Q: The target is the ascorbate-specific PTS system EIIA component from the Terrabacteria group.

Target sequence: MLESLIKKSLIRLGVEANNREEAIIKAATPLVEEGMIESRYIDAIIRSMNENGPYFVLLPSVALPHARPEEGALQNALGITCLTQPVVFGSQGNDPVKYIFTLSATNDGQHLESLANLSDLFEEPSFFEMLDKASDPQEVMDYLERNGEED

Starting binder sequence: MTRKERLIEEFREALVAYLDERYGPGAGDIRLFDQSPRGLLELLKAYLENPSIELTPEVFDEAFAQ

Backbone model:
Amino acid sequence: MLESLIKKSLIRLGVEANNREEAIIKAATPLVEEGMIESRYIDAIIRSMNENGPYFVLLPSVALPHARPEEGALQNALGITCLTQPVVFGSQGNDPVKYIFTLSATNDGQHLESLANLSDLFEEPSFFEMLDKASDPQEVMDYLERNGEED
Amino acid sequence: MTRKERLIEEFREALVAYLDERYGPGAGDIRLFDQSPRGLLELLKAYLENPSIELTPEVFDEAFAQ
């Protein structure tokens, strides 16, 4: 399930960012480069965060930036970005953010399916332990492939 | 369609109906993307584990009040 949304080019380990806006731009840029989202999708995420607060910071250290499909979602995709230093987003209780899961969903059904699958993944401490130790995006893909066989 | 996919679709239909009632007809498909992912994740997970949960407006109100 999740492994069909991601590929190595959407995984960035050891990313440096000085603030939440830079972190979002760096996390989402691989999706633009791979044709999964338009650049205006990044603008939409940042605009919503500035206007409505960092509502997509959902768990301690974890953010799930996303926008409405009409704001530039081209394909269903998931980016995974691990920051070298956690960044404050302004979330009450979940700051600072270290892991960014940039989600592109072309419709509401796909969005909910992606959230359901991510919820299962986020409950596995071994996933985050793997992310902290990984130096090659292939290690992340290998983990997801093994766990994608669970139903 | 797997069981999980069917339950997610049932959840989606209930959520869209709730949002249509709150924000107006046809709003639910779009407003779904504006909802707190934490509240969505928690309720969706609970529903997938126990599909006997009734997805009433009060249940959605509670999920999004966080």

A: The structures and outcomes that follow all come from computation, and none is a laboratory measurement.

Q: The first candidate is R12Q/F33L. Binder R12 forms a salt bridge with target D108 and touches L112. Binder F33 sits against target R68, P69, N107, D108 and H111, with a backbone hydrogen bond to H66. What happens?

A: Predicted binding is far weaker than for the starting design. Q12 keeps only target L112, and L33 just grazes R68. Losing either the salt bridge or the ring's packing could be costly, but the pair cannot separate them.

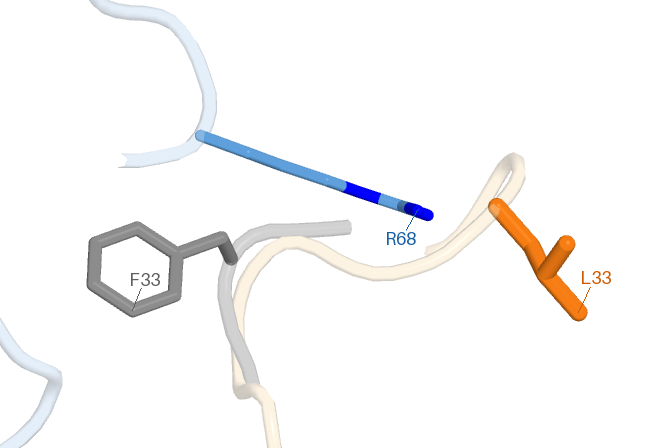
F33L near target R68, with the old binder laid onto the new pose, the old side chain gray, the new one orange and target residues blue. Throughout, dashed lines are the polar contacts of just the one model drawn; the discussion ignores those that don't recur across predictions.

Q: What about R22K, at a first-helix position with no lasting target contact?

A: It is predicted to be tolerated, with essentially no change, so the starting design remains the current lead. K22 also stays clear of the target and keeps the positive charge, which probably explains the indifference.

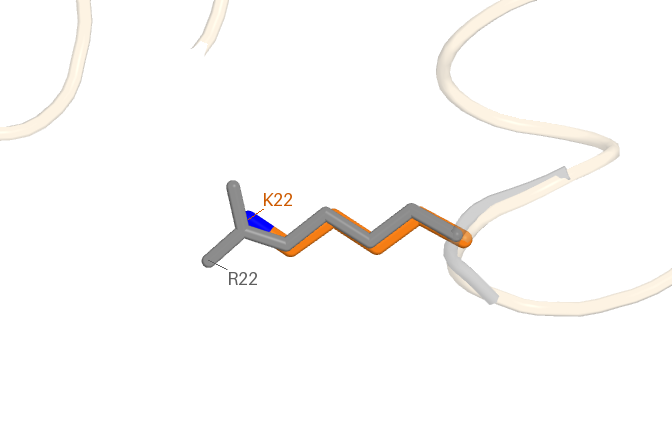
R22K, with no target residue close enough to be drawn.

Q: L32, in the binder's second helix, rests on target D108, H111 and L112. How does L32V fare?

A: It is expected to enhance affinity and becomes the current lead. V32 gives up target H111 but keeps D108 and L112, while binder L15 now reaches L112 too. The shorter side chain may let the binder settle more closely around that leucine.

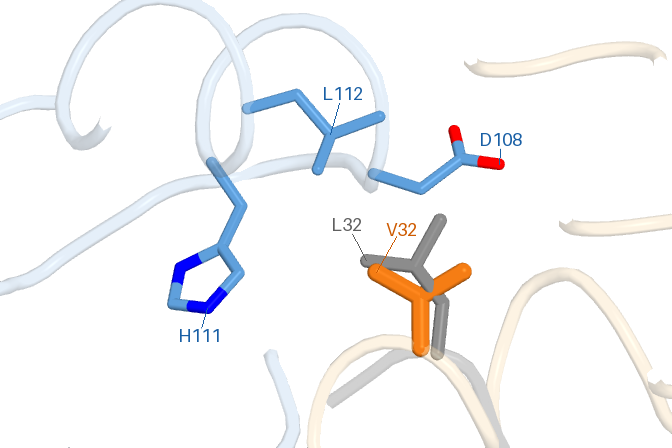
L32V with target D108, H111 and L112.

Q: Binder I30 leans on target R68. What does I30A do?

A: It is expected to hurt relative to the current lead. A30 still touches target R68, but a lone methyl group presumably covers less of the arginine's long side chain. Binder D29 also ends up near target D108, pairing like charges.

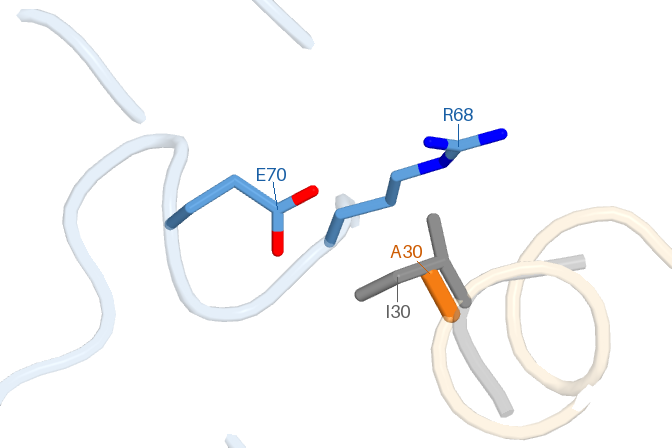
I30A with target R68 and E70.

Q: And F33N, replacing the ring that lies among target R68, P69, N107, D108 and H111?

A: This edit is predicted to be severely damaging. N33 touches only target H111, the backbone hydrogen bond to H66 disappears, and binder L15, I30 and P37 lose contacts as well. A small polar side chain apparently cannot fill the site or steady its neighbors.

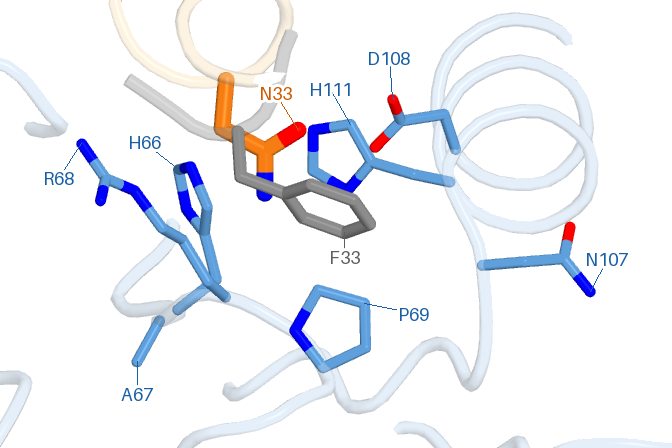
F33N with target H66, A67, R68, P69, N107, D108 and H111.

Q: Next is V32Y/K45N. Binder V32 contacts target D108 and L112, and K45, in the third helix, forms a salt bridge with target E123.

A: Together they are expected to reduce affinity sharply. No reliable bound arrangement emerges, so the new contacts are unknown. Tyrosine may crowd position 32 and asparagine cannot form a salt bridge, but neither can be blamed individually.

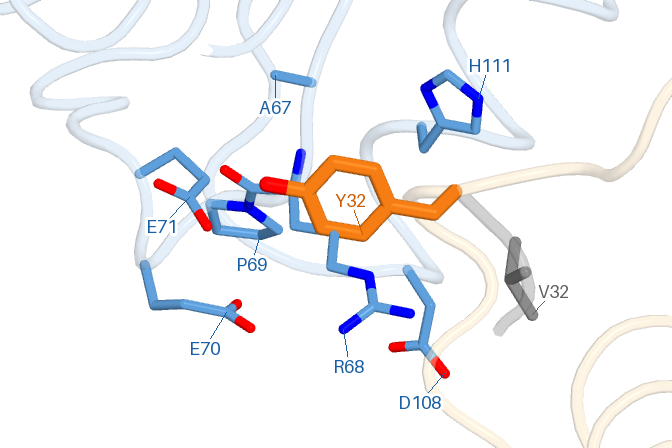
V32Y, laid onto the earlier design's pose, with target A67, R68, P69, E70, E71, D108 and H111.

Q: Binder L41, also in the third helix, lies against target L58 and S119. What follows from L41R?

A: Predicted binding is much weaker, and the binder cannot be placed with confidence. This part of the target is largely hydrophobic, so a plausible cause is the cost of burying a charge without a partner.

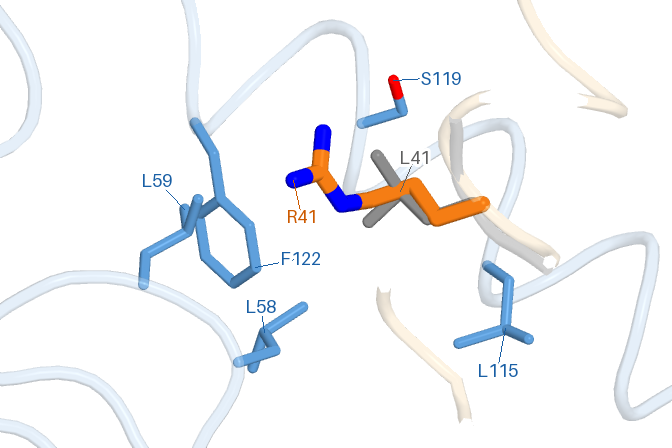
L41R, laid onto the earlier design's pose, with target L58, L59, L115, S119 and F122.

Q: F33Y adds a hydroxyl to the ring that packs from target R68 and P69 across to H111. What is the result?

A: The prediction is that it is highly damaging. Y33 keeps the old contacts and even adds hydrogen bonds to the backbone of target N107 and D108, so its own contacts do not explain the loss. Binder V32 leaves target L112 and binder D29 nears target D108, suggesting that accommodating the hydroxyl shifts the surrounding segment.

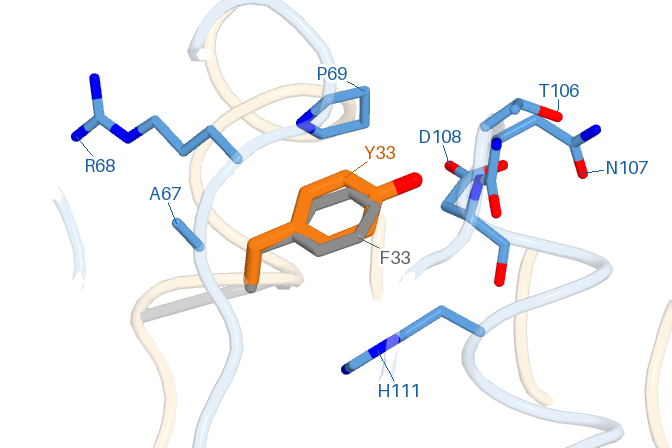
F33Y with target A67, R68, P69, T106, N107, D108 and H111.

Q: Binder R31 sits close to target R68, positive beside positive. How does R31L compare with the current lead?

A: It is expected to reduce affinity. L31 hardly reaches target R68, so the like-charge pairing there is gone, but binder D29 moves near target D108. Perhaps R31 helps offset those nearby acids, though the contacts leave the cause uncertain.

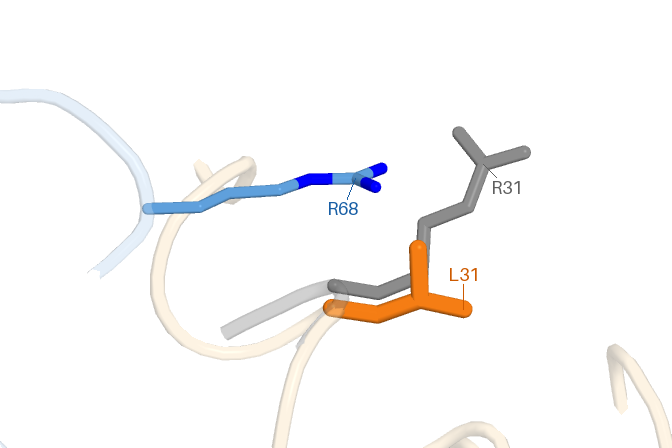
R31L with target R68.

Q: What of V32H/L44Y? Binder V32 touches target D108 and L112, while binder L44 touches target L112 and A116.

A: The pair is predicted to be very damaging, and no trustworthy complex results. Both edits bring larger, more polar rings up to target L112. Crowding is a reasonable guess, without saying which edit matters more.

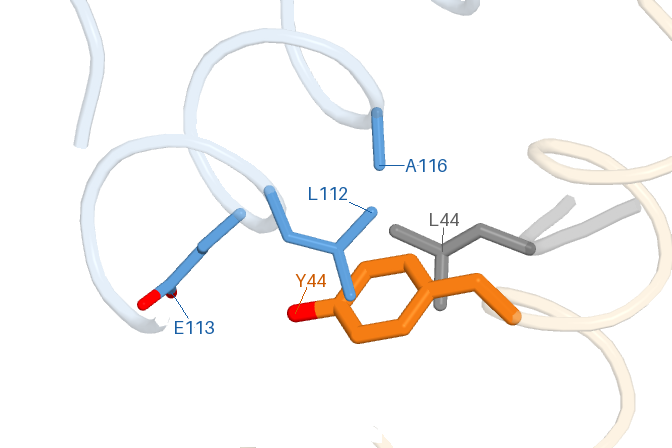
L44Y with target L112, E113 and A116.

Q: I8, in the binder's first helix, packs against target L112 and E113. What happens with I8Y?

A: Predicted binding becomes far weaker. Y8 trades both partners for target A116. Binder K4 loses its hydrogen bond to target N117, and binder L40 leaves target L115. The bulky ring seems to displace the binder, and a new hydrogen bond from binder K45 to target S119 does not make up for it.

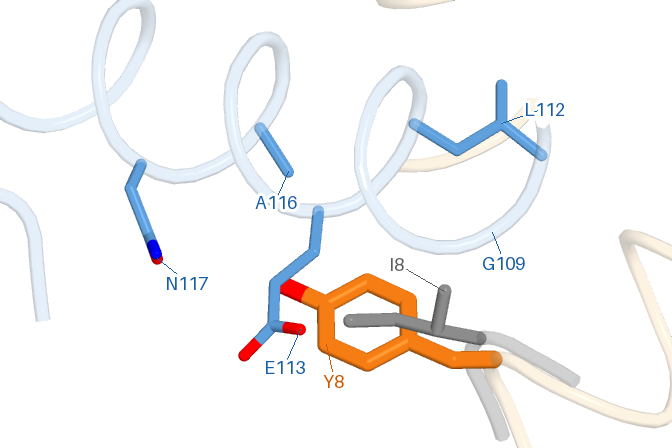
I8Y with target G109, L112, E113, A116 and N117.

Q: And F33S, at the residue that hydrogen-bonds through its backbone to target H66 and packs between R68 and H111?

A: It is expected to hurt badly, with no dependable binding geometry. Serine would leave most of the ring's space empty. Alongside asparagine and tyrosine, this suggests a site closely matched to phenylalanine.

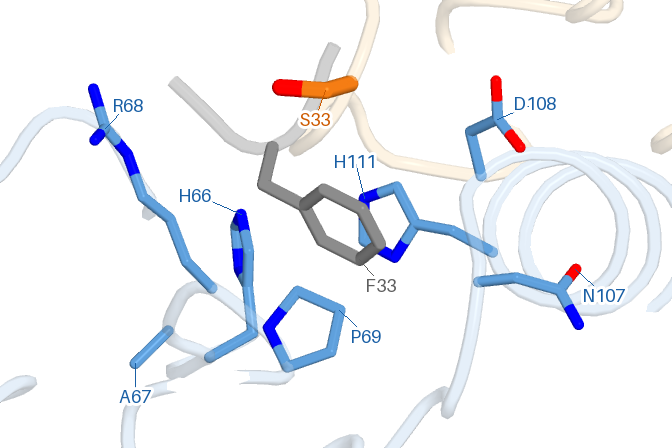
F33S, laid onto the earlier design's pose, with target H66, A67, R68, P69, N107, D108 and H111.

Q: Binder R12 has its salt bridge to target D108 and its contact with L112. What does R12N do by itself?

A: A large drop in affinity is predicted. N12 still touches target L112 and hydrogen-bonds to D108, but binder V32 loses target L112 and binder P37 loses target H66. A short neutral amide appears to be a poor substitute for arginine's reach and charge.

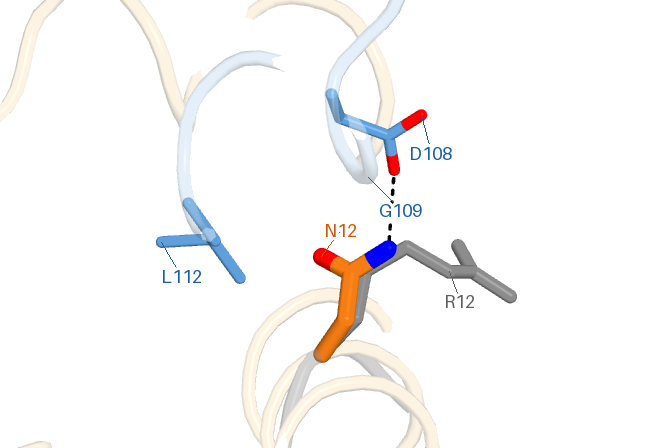
R12N with target D108, G109 and L112.

Q: Binder F11 contacts just target L112. How does F11H fare?

A: It is predicted to be strongly damaging, and the binder's placement becomes uncertain. The smaller, polar histidine probably makes a poor cover for the leucine, and it might also disturb the binder's own core.

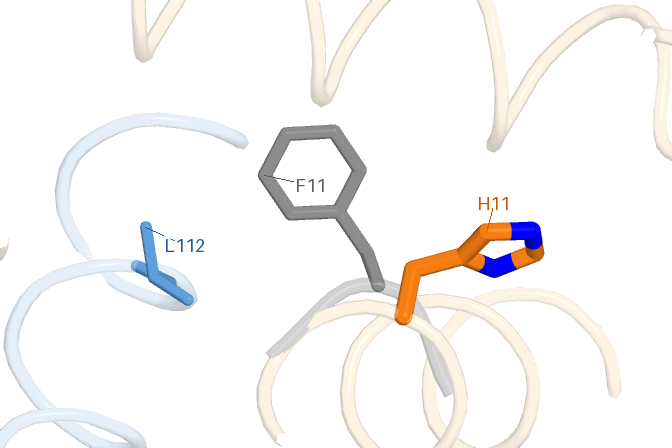
F11H, laid onto the earlier design's pose, with target L112.

Q: What about L44F, where the binder's leucine meets target L112 and A116?

A: Predicted binding is much weaker. F44 keeps both partners, yet binder I8 loses target L112 and binder P37 loses target H66. The ring may wedge its neighbors away, which would make shape as important as hydrophobicity here.

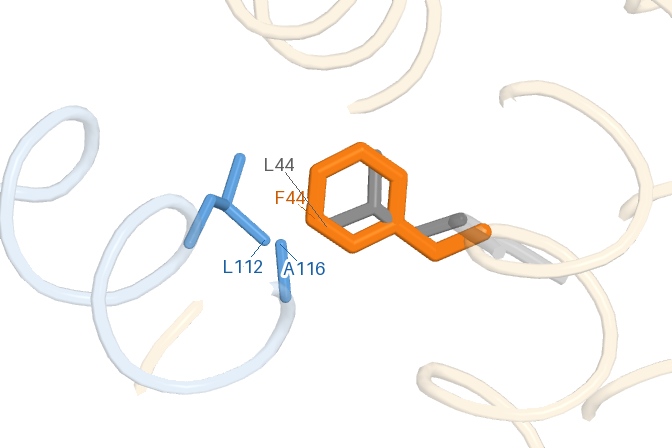
L44F with target L112 and A116.

Q: V32T puts a hydroxyl in place of a methyl on the side chain touching target D108 and L112. What is the effect?

A: It is expected to reduce affinity greatly. T32 keeps target D108 but loses L112. Since threonine and valine are similar in size, polarity is the likely problem.

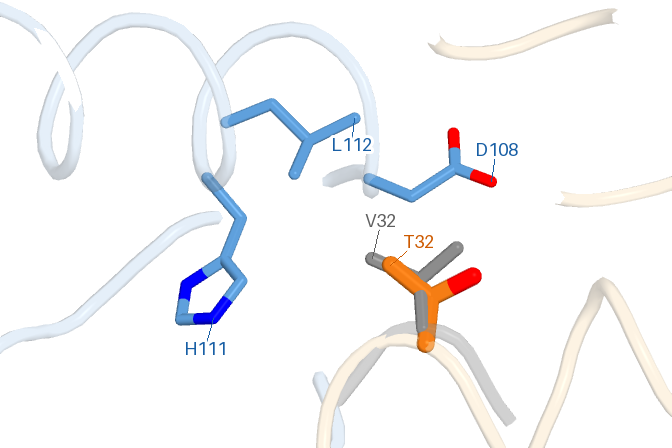
V32T with target D108, H111 and L112.

Q: And V32F, at that same contact with target D108 and L112?

A: This is expected to hurt considerably. F32 retains both contacts, but binder L15 comes off target L112, binder I30 comes off target R68, and binder E49 nears the like-charged target E123. The position seems to need a side chain that is both nonpolar and compact.

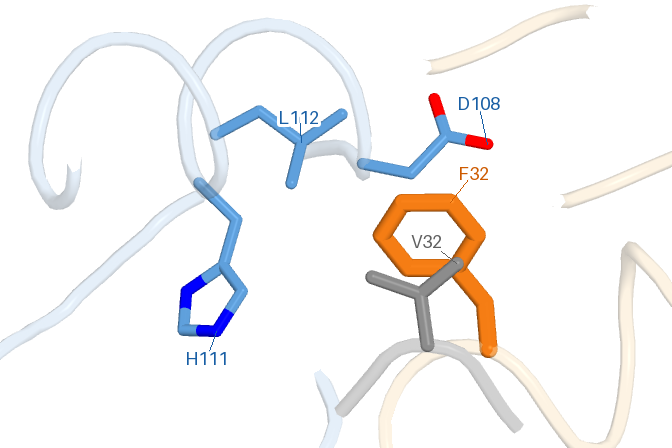
V32F with target D108, H111 and L112.

Q: Next comes E5Q/D29S. Binder E5 lies near the like-charged target E113, and binder D29 just brushes target D108. How does the candidate do?

A: It is predicted to be advantageous, and both edits pass into the current lead. Q5 hydrogen-bonds to target E113, while S29 still only skims D108 and binder P37 loses target H66. Removing negative charge opposite acidic target residues probably eases repulsion, although each edit's share is unknown.

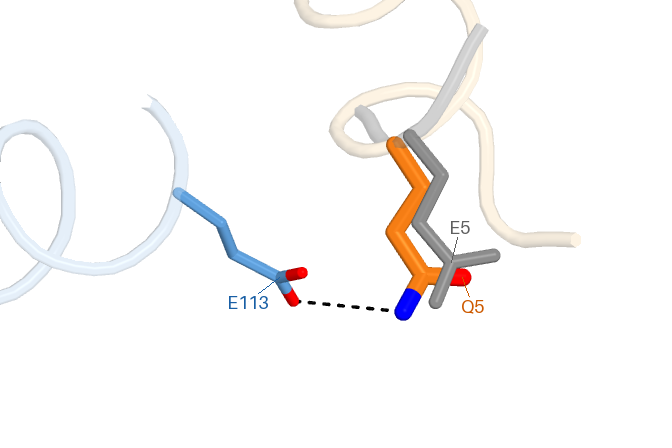
E5Q with target E113.

Q: What does L41M do, replacing the binder leucine that touches target L58 and S119?

A: Predicted binding is stronger, so it becomes the current lead. M41 keeps both partners and adds target L115, L118 and F122, while binder S29 gains a hydrogen bond to target D108. Methionine is long and flexible like arginine but uncharged, which likely lets it reach into this hydrophobic patch.

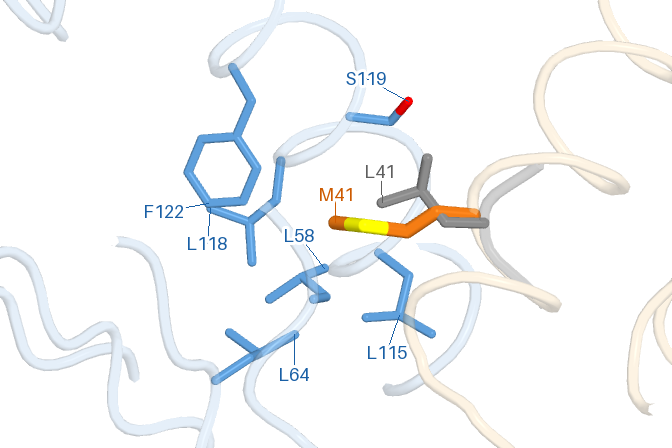
L41M with target L58, L64, L115, L118, S119 and F122.

Q: Which design comes out best overall?

A: The one carrying E5Q/D29S/L32V/L41M. Its predicted binding is far stronger than the starting design's, and its interface is modelled with confidence.

Final binder sequence: MTRKQRLIEEFREALVAYLDERYGPGAGSIRVFDQSPRGLMELLKAYLENPSIELTPEVFDEAFAQ

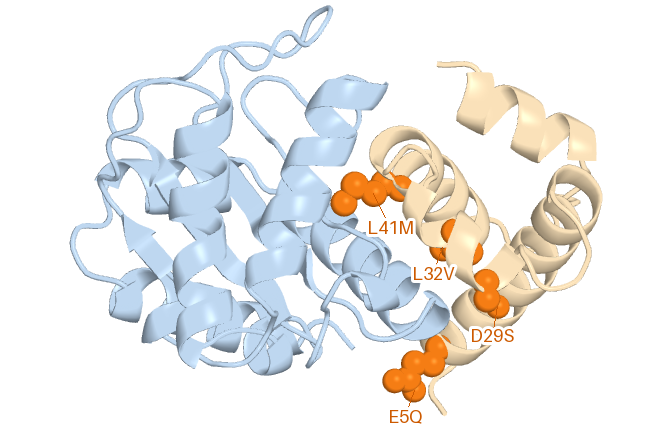
The whole final complex, with the target pale blue, the binder pale orange and the side chains that differ from the start as orange spheres.

Q: What does this target want from a binder?

A: The predictions favor a close-fitting nonpolar surround for target L112, supplied by binder I8, F11, L15, V32, L40 and L44. Position 32 does best with compact valine. They also favor phenylalanine at binder position 33, between target R68 and H111, isoleucine beside it at 30, and flexible, uncharged methionine at 41, reaching toward target L115, L118 and F122.

Around these, they favor keeping binder R12 paired with target D108, keeping binder R31, and making positions 5 and 29 neutral, a change assessed only as a pair. Salt bridges from binder K4, D34 and K45 to target D120, R68 and E123 persist in the final model, though their individual worth is untested.

The predictions argue against aromatic bulk at binder positions 8, 32 and 44, polar replacements at 11 and 32, a positive charge at 41, and shrinking F33 or giving it a hydroxyl.